Engineer: The target is a MoaD family protein from Planctomycetales: MKTRLLIPAVLRKYSNDELEISFDGDTVGELLRQLKQVNPAVYGCICDETGRMRKHINLFLDNKILRRDDFDRKLEPGVVVSVFQAVSGG

The starting binder is a nanobody: QVQLQESGGGLVQAGGSLRLSCAASGNLDNLLNMGWYRQAPGKERELVASIYSDGYKKYADSVKGRFTISRDNAKNTVYLQMNSLKPEDTAVYYCAALLVVPGGGSGDPPSLKTYWGQGTQVTVSS

The predicted pose of the binder on its target:
Amino acid sequence: MKTRLLIPAVLRKYSNDELEISFDGDTVGELLRQLKQVNPAVYGCICDETGRMRKHINLFLDNKILRRDDFDRKLEPGVVVSVFQAVSGG
Amino acid sequence: QVQLQESGGGLVQAGGSLRLSCAASGNLDNLLNMGWYRQAPGKERELVASIYSDGYKKYADSVKGRFTISRDNAKNTVYLQMNSLKPEDTAVYYCAALLVVPGGGSGDPPSLKTYWGQGTQVTVSS
């Protein structure tokens, strides 16, 4: 499956703003496993060393928020996965 | 508080072109994407095209190669250039802005808020 990953500006130093990830399977967990292999720096911004999503990070599948650590959630072909960093300090 | 003003709809012959505009005003700090949706009589509202904050664009299969979404960041305006129009493109076209609403600060998850324009009719005659 091929999925578009959108990265917020604060994390852009690890990528070129365009991440298409090709991976075997159709789940968020399988996408993130592939991301860990091809761009471990970006993966580390999303997940901690135990494999859980970092508290200040949220993922959106097109226009739907992904429940935290719902790695079994299935991805539809052509979905855009957006990485959003929660606003802190107001 | 986001307000969206659409313009550019109308009647056009098949094979013709139209350009829709959507001017956004208000607080856009947490914008996920902007886009165009359409609803034909008796059908569900469907995505036509989206543009994300980094410039990434997504299109419905039915409009790929014919429609182009673009954004003028200085004007907070999104455009939809519609070429090679077909009668099946006849619909009310709605501009949408999707914003991330922060959680309540007590571990509440963030949510999405969608702001809609009033819609503009596009009619493609054969």

How does it sit?

Analyst: Nothing here is measured; every structure and effect on binding is a model's prediction. Numbering runs sequentially along each chain. In the binder's CDR1, N30 lies against target F84 and L32 against target F60. Binder N33 and framework Y37 both hydrogen-bond to target N63. In CDR2, Y52 and Y56 cover target L6 and V80, while binder K58 pairs with target D62. In CDR3, L98, V100, P110 and L112 spread over target N58, F60, N63, I65 and F84.

Engineer: Take Y56->H + K58->R + L98->F. Y56 touches target R4, L6 and V80, K58 bonds to target D62 and the G78 backbone, and L98 meets target N63. Is predicted binding better or worse?

Analyst: Worse, apparently. The variant has no reliable pose, so contacts cannot say which mutation hurts. The starting design remains the parent sequence.

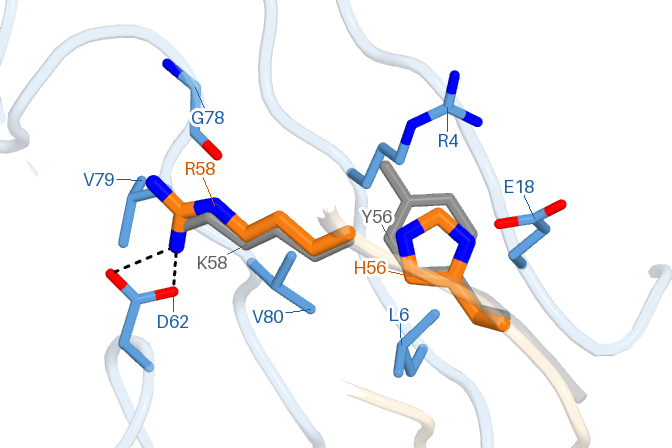
Binder K58->R and Y56->H, old side chains gray and new ones orange, are shown with target residues in blue, including R4, L6, D62 and V80. Only one of the repeated predictions is pictured each time, with dashes for its possible hydrogen bonds; some don't hold up in repeat predictions, and the text doesn't count them.

Engineer: P109 has no steady target contact. Is P109->L an improvement?

Analyst: No, it's predicted to be on par, and is not kept. The leucine reaches target I65 and R68, but added contact need not bring a gain.

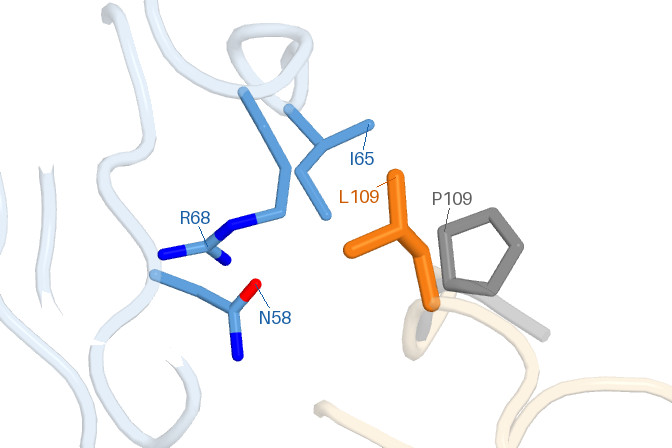
Binder P109->L is shown with target N58, I65 and R68.

Engineer: Y52->G + Y56->R + K58->R replaces both tyrosines over target L6 and V80, and the partner of target D62. Is modelled binding weaker or stronger?

Analyst: Much weaker, most likely, with no dependable pose. Removing both rings may leave that hydrophobic patch uncovered.

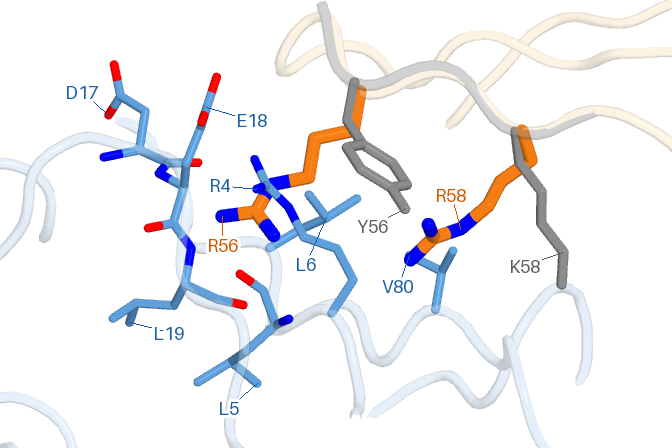
Binder K58->R and Y56->R are overlaid on the parent's pose near target R4, L6 and V80.

Engineer: N33 hydrogen-bonds to target N63. Does the binder fare better or worse after N33->S?

Analyst: Far worse, in the prediction, and its placement becomes uncertain. Serine is probably too short to replace the amide's hydrogen bond.

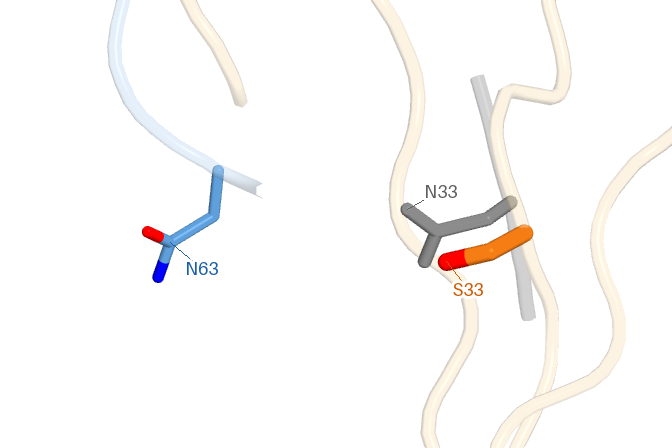
Binder N33->S is shown with target N63.

Engineer: N30->Y + L32->G + Y52->Q changes residues touching target F84, F60 and the L6 patch, respectively. Is it an improvement?

Analyst: No, a large predicted step backward, without a trustworthy pose. Glycine and glutamine offer less hydrophobic surface, which may contribute.

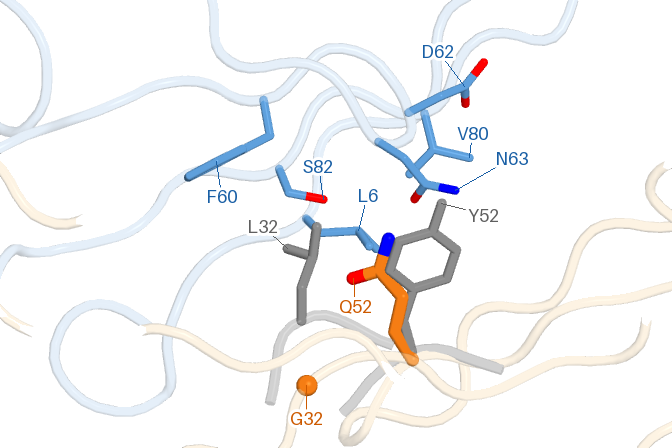
Binder Y52->Q and L32->G are overlaid on the parent's pose near target L6, F60 and V80.

Engineer: L32->Y + N33->R + Y52->R alters the contacts with target F60, N63 and the L6 patch. Should we expect weaker or stronger binding?

Analyst: Much weaker is expected. No clear pose emerges; the long, charged arginines may suit neither a neutral amide nor a hydrophobic surface.

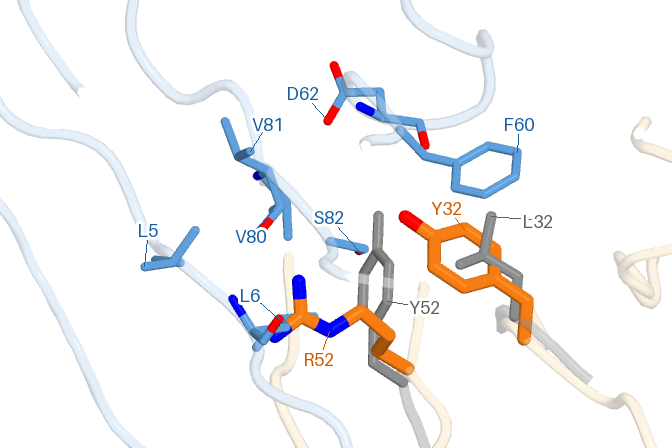
Binder Y52->R and L32->Y are overlaid on the parent's pose near target L6, F60 and V80.

Engineer: D54 grazes target R4, L6 and D17, Y56 rests on target R4, L6 and V80, and L112 on target F60 and N63. Better or worse after D54->N + Y56->L + L112->F?

Analyst: Far worse, by the model. With no settled pose, the contacts don't explain the loss.

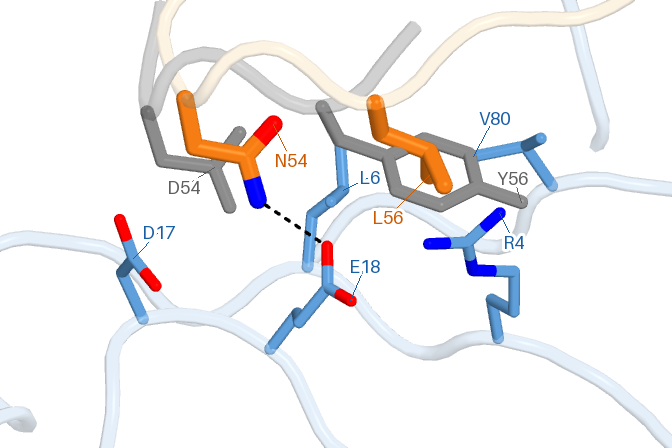
Binder Y56->L and D54->N are shown with target R4, L6, D17 and V80.

Engineer: N30 meets target F84, Y56 the target's L6 patch, and V100 target F60 and F84. Does N30->Y + Y56->A + V100->T improve on the parent sequence?

Analyst: No, it's a major computed setback, and the pose is unresolved. Losing a ring and making valine's site polar could both cost hydrophobic packing.

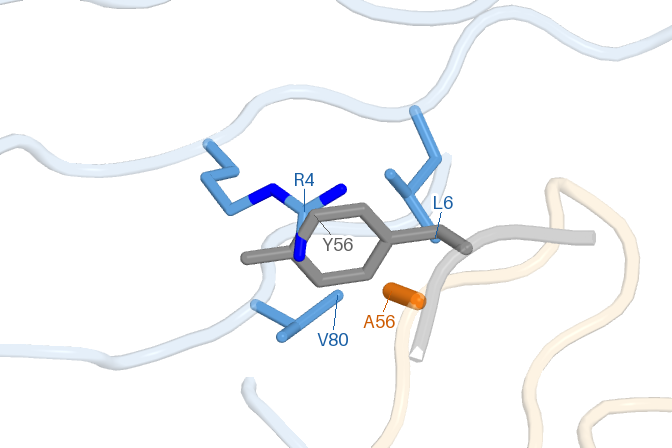
Binder Y56->A is shown with target R4, L6 and V80.

Engineer: N33 bonds to target N63, Y52 covers target L6 and V80, and P110 touches target N58 and I65. Is N33->S + Y52->L + P110->E predicted weaker or stronger?

Analyst: Much weaker, most likely, with no convincing placement. N33->S is very damaging alone, so this says little about the other mutations.

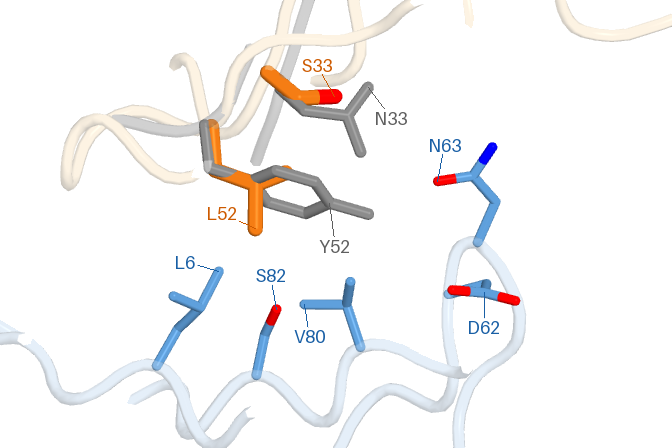
Binder Y52->L and N33->S are overlaid on the parent's pose near target L6, N63 and V80.

Engineer: D54->E + Y56->R + L98->I changes two residues by target R4 and L6, and one against target N63. Better or worse?

Analyst: Far worse, the model suggests. The pose is uncertain, though arginine near target R4 could add charge repulsion to the loss of a ring.

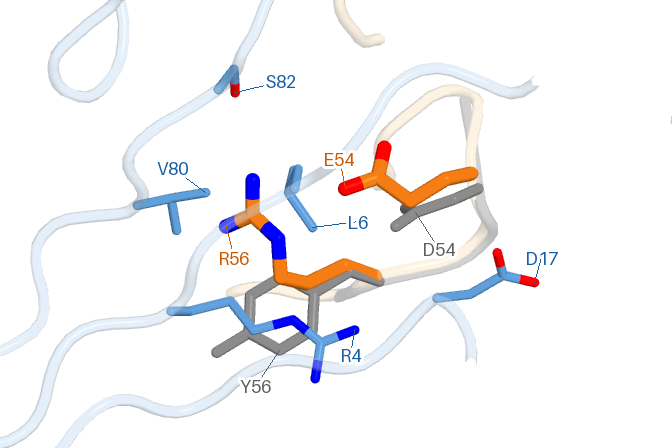
Binder Y56->R and D54->E are overlaid on the parent's pose near target R4, L6 and D17.

Engineer: S111 makes no lasting target contact. Is S111->G an improvement?

Analyst: No, it's computed to be level, and is dropped. Glycine makes no lasting contact either, which probably explains the indifference.

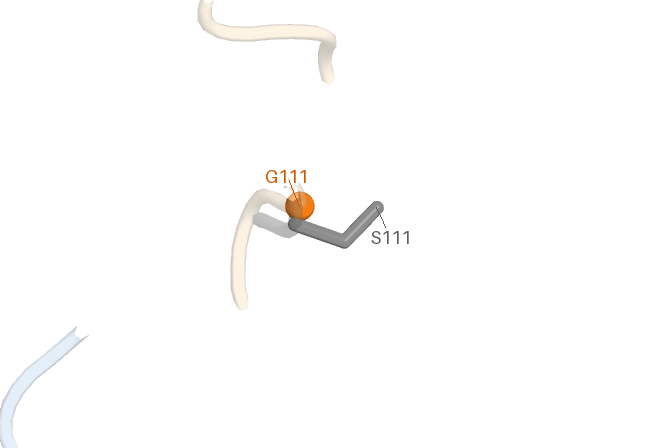
Binder S111->G is shown with no target residue close enough to draw.

Engineer: N30->D + N33->L + L98->F changes a contact with target F84 and two with target N63. Is predicted binding weaker or stronger?

Analyst: Weaker, most likely, and no firm pose appears. Leucine cannot supply N33's side-chain hydrogen bond, though why this loses less than N33->S is unexplained.

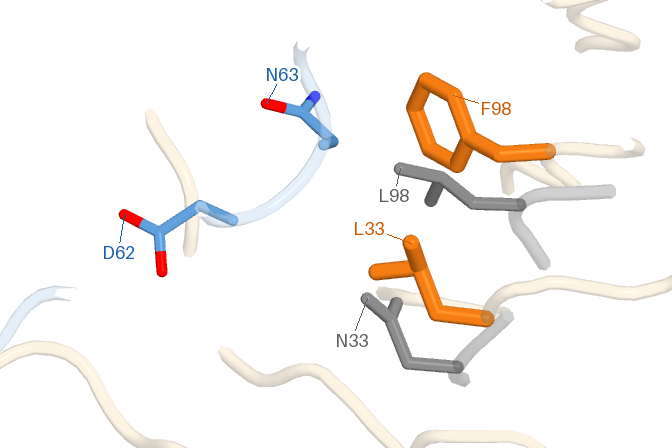
Binder N33->L and L98->F are shown with target D62 and N63.

Engineer: D54 only brushes target R4, L6 and D17. Better or worse after D54->T?

Analyst: Better, in the prediction, so this becomes the parent sequence. Threonine lightly touches target L6 and I7. Such faint contacts explain little, but removing a negative charge near target L6 and D17 may help.

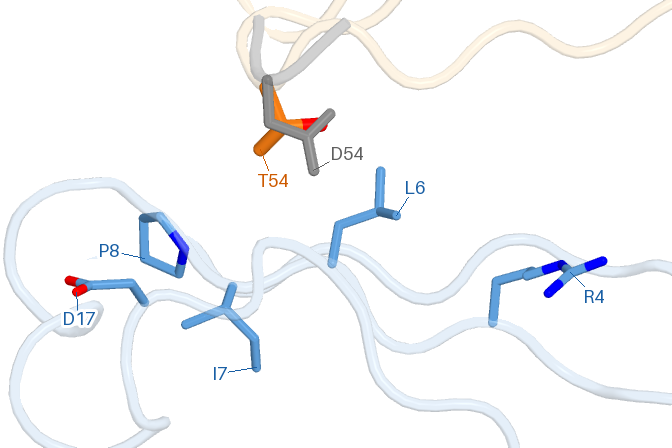
Binder D54->T is shown with target R4, L6, I7 and D17.

Engineer: L98 leans on target N63. Does L98->V improve on the new parent?

Analyst: No, it's modelled as on par, and the parent stays. Valine still meets target N63, so the smaller side chain seems sufficient.

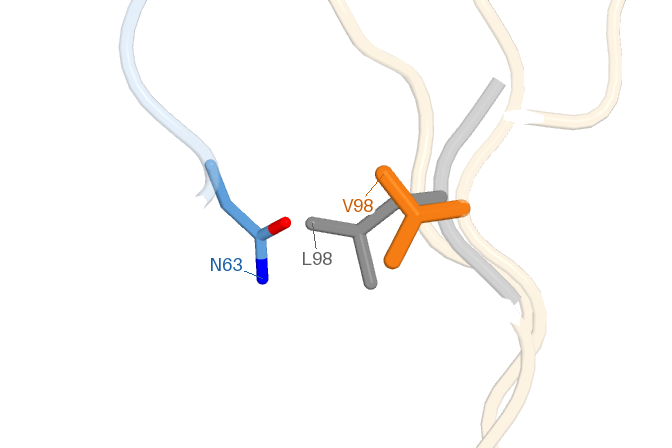
Binder L98->V is shown with target N63.

Engineer: Y52 covers target L6 and V80. Is Y52->P expected to weaken or strengthen binding?

Analyst: The prediction is much weaker binding, with no reliable pose. Proline removes the ring and constrains the backbone, and either could unsettle CDR2.

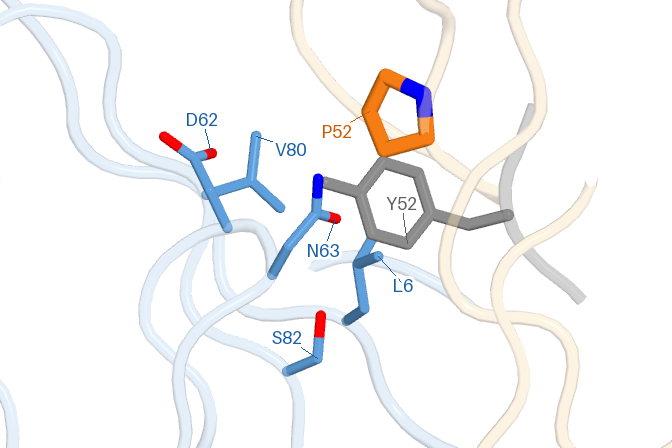
Binder Y52->P is shown with target L6, V80 and S82.

Engineer: T54 brushes target L6 and I7, L98 meets target N63, and P109 has no steady partner. Better or worse after T54->Q + L98->V + P109->L?

Analyst: Better, by the model, and all three are carried forward. Q54 rests on target L6 and hydrogen-bonds to the target's I7 backbone, V98 keeps target N63, and L109 reaches target R68. The latter two mutations are neutral alone, which hints at glutamine's longer reach, but no variant isolates it.

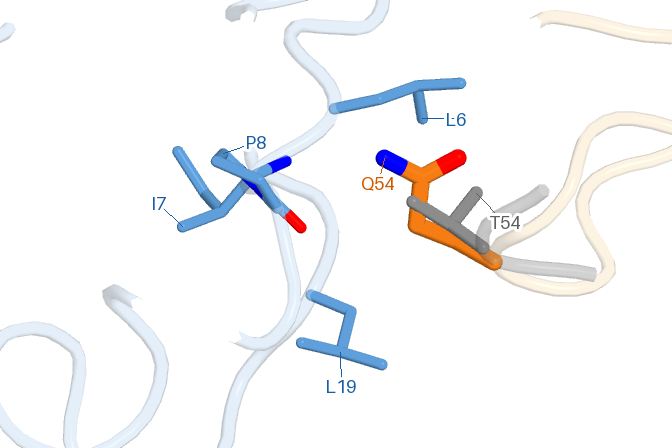
Binder T54->Q is shown with target L6, I7 and P8.

Engineer: Y52 lies on target L6 and V80, L109 on target R68, and L112 on target F60 and N63. Is Y52->F + L109->Q + L112->G an improvement?

Analyst: Yes, a predicted improvement, and the new parent sequence. F52 holds the same patch without a hydroxyl. Q109 hydrogen-bonds to target N58 and the backbone of target L66 and R68, and lies along target I65, R67 and R68. G112 only skims its old partners, Q54 loses its backbone bond, and P110 leaves target I65. The new polar network plausibly outweighs those losses, though the mutations cannot be credited separately.

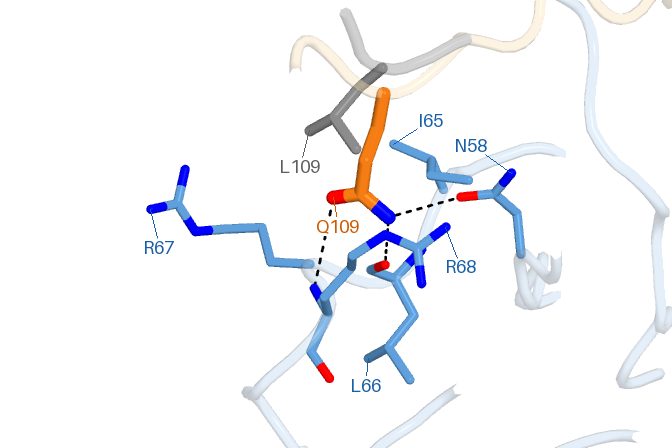
Binder L109->Q is shown with target N58, I65, L66, R67 and R68.

Engineer: In this parent, N30 touches target F84, P102 touches target V87, and S111 grazes target F60. Is N30->D + P102->S + S111->P predicted weaker or stronger?

Analyst: Weaker, most likely, so it is set aside. D30 keeps target F84, but S102 loses target V87, and P111 just brushes target I65. Q109's hydrogen bonds disappear, perhaps because moving the prolines reshapes CDR3.

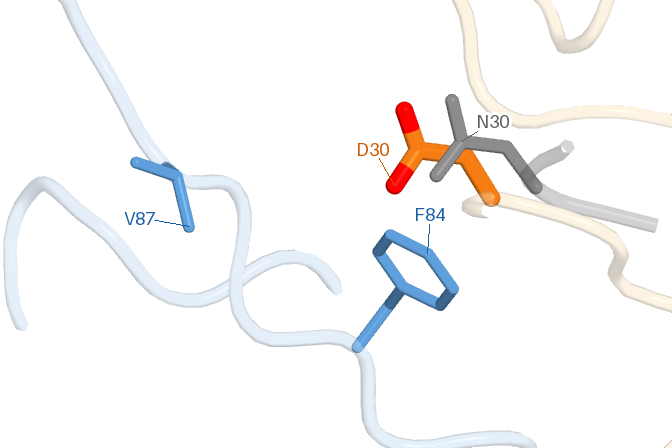
Binder N30->D is shown with target F84 and V87.

Engineer: L32 sits against target F60. Better or worse after L32->H?

Analyst: Worse, according to the model. Histidine still meets target F60, and P110 regains target I65, but N30 loses target F84 and Q109 loses target I65. A polar ring probably suits this hydrophobic spot less well than leucine.

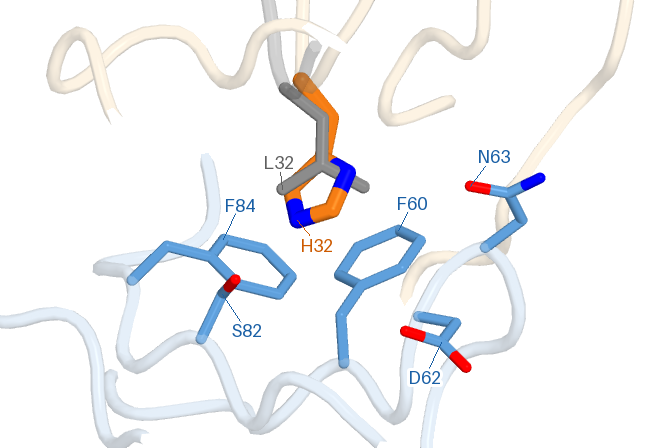
Binder L32->H is shown with target F60, N63 and F84.

Engineer: Which design comes out best?

Analyst: The one carrying Y52->F + D54->Q + L98->V + P109->Q + L112->G: QVQLQESGGGLVQAGGSLRLSCAASGNLDNLLNMGWYRQAPGKERELVASIFSQGYKKYADSVKGRFTISRDNAKNTVYLQMNSLKPEDTAVYYCAAVLVVPGGGSGDQPSGKTYWGQGTQVTVSS

It is predicted to bind far better than the start, with moderate confidence in its interface.

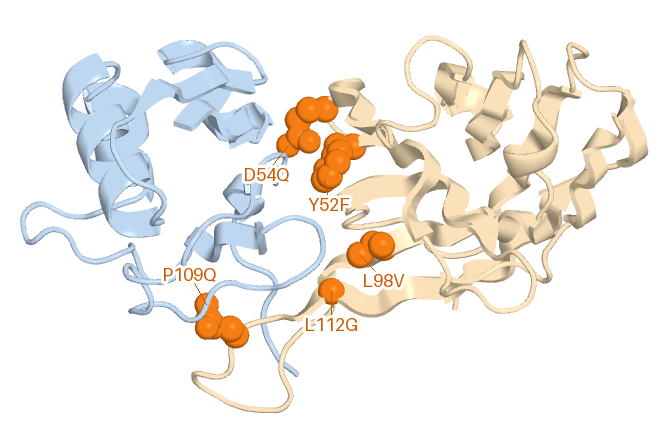
The final complex shows the target in pale blue and the binder in pale orange, with side chains that differ from the start as orange spheres.

Engineer: What does this target want from a binder?

Analyst: The predictions favor covering two hydrophobic patches and satisfying the polar groups around them. Target L6 and V80 take aromatic rings at binder 52 and 56, with phenylalanine sufficient at 52, although 56 is only ever changed alongside other positions. Target F60 and F84 take the aliphatic binder residues L32 and V100, with binder N30 alongside and P102 on target V87.

For polar contacts, the favored design keeps binder N33 and Y37 bonded to target N63, and binder K58 in a salt bridge with target D62. It adds a neutral polar residue at binder 54, and a glutamine at 109 that reaches target N58 and the nearby loop backbone. Binder 98 accepts leucine or valine, and 112 can be glycine in this setting.

The predictions argue most directly against serine at binder 33, proline at 52 and histidine at 32. Combinations that strip the CDR2 rings, put arginine in their place, or disturb Q109's hydrogen bonds are also disfavored.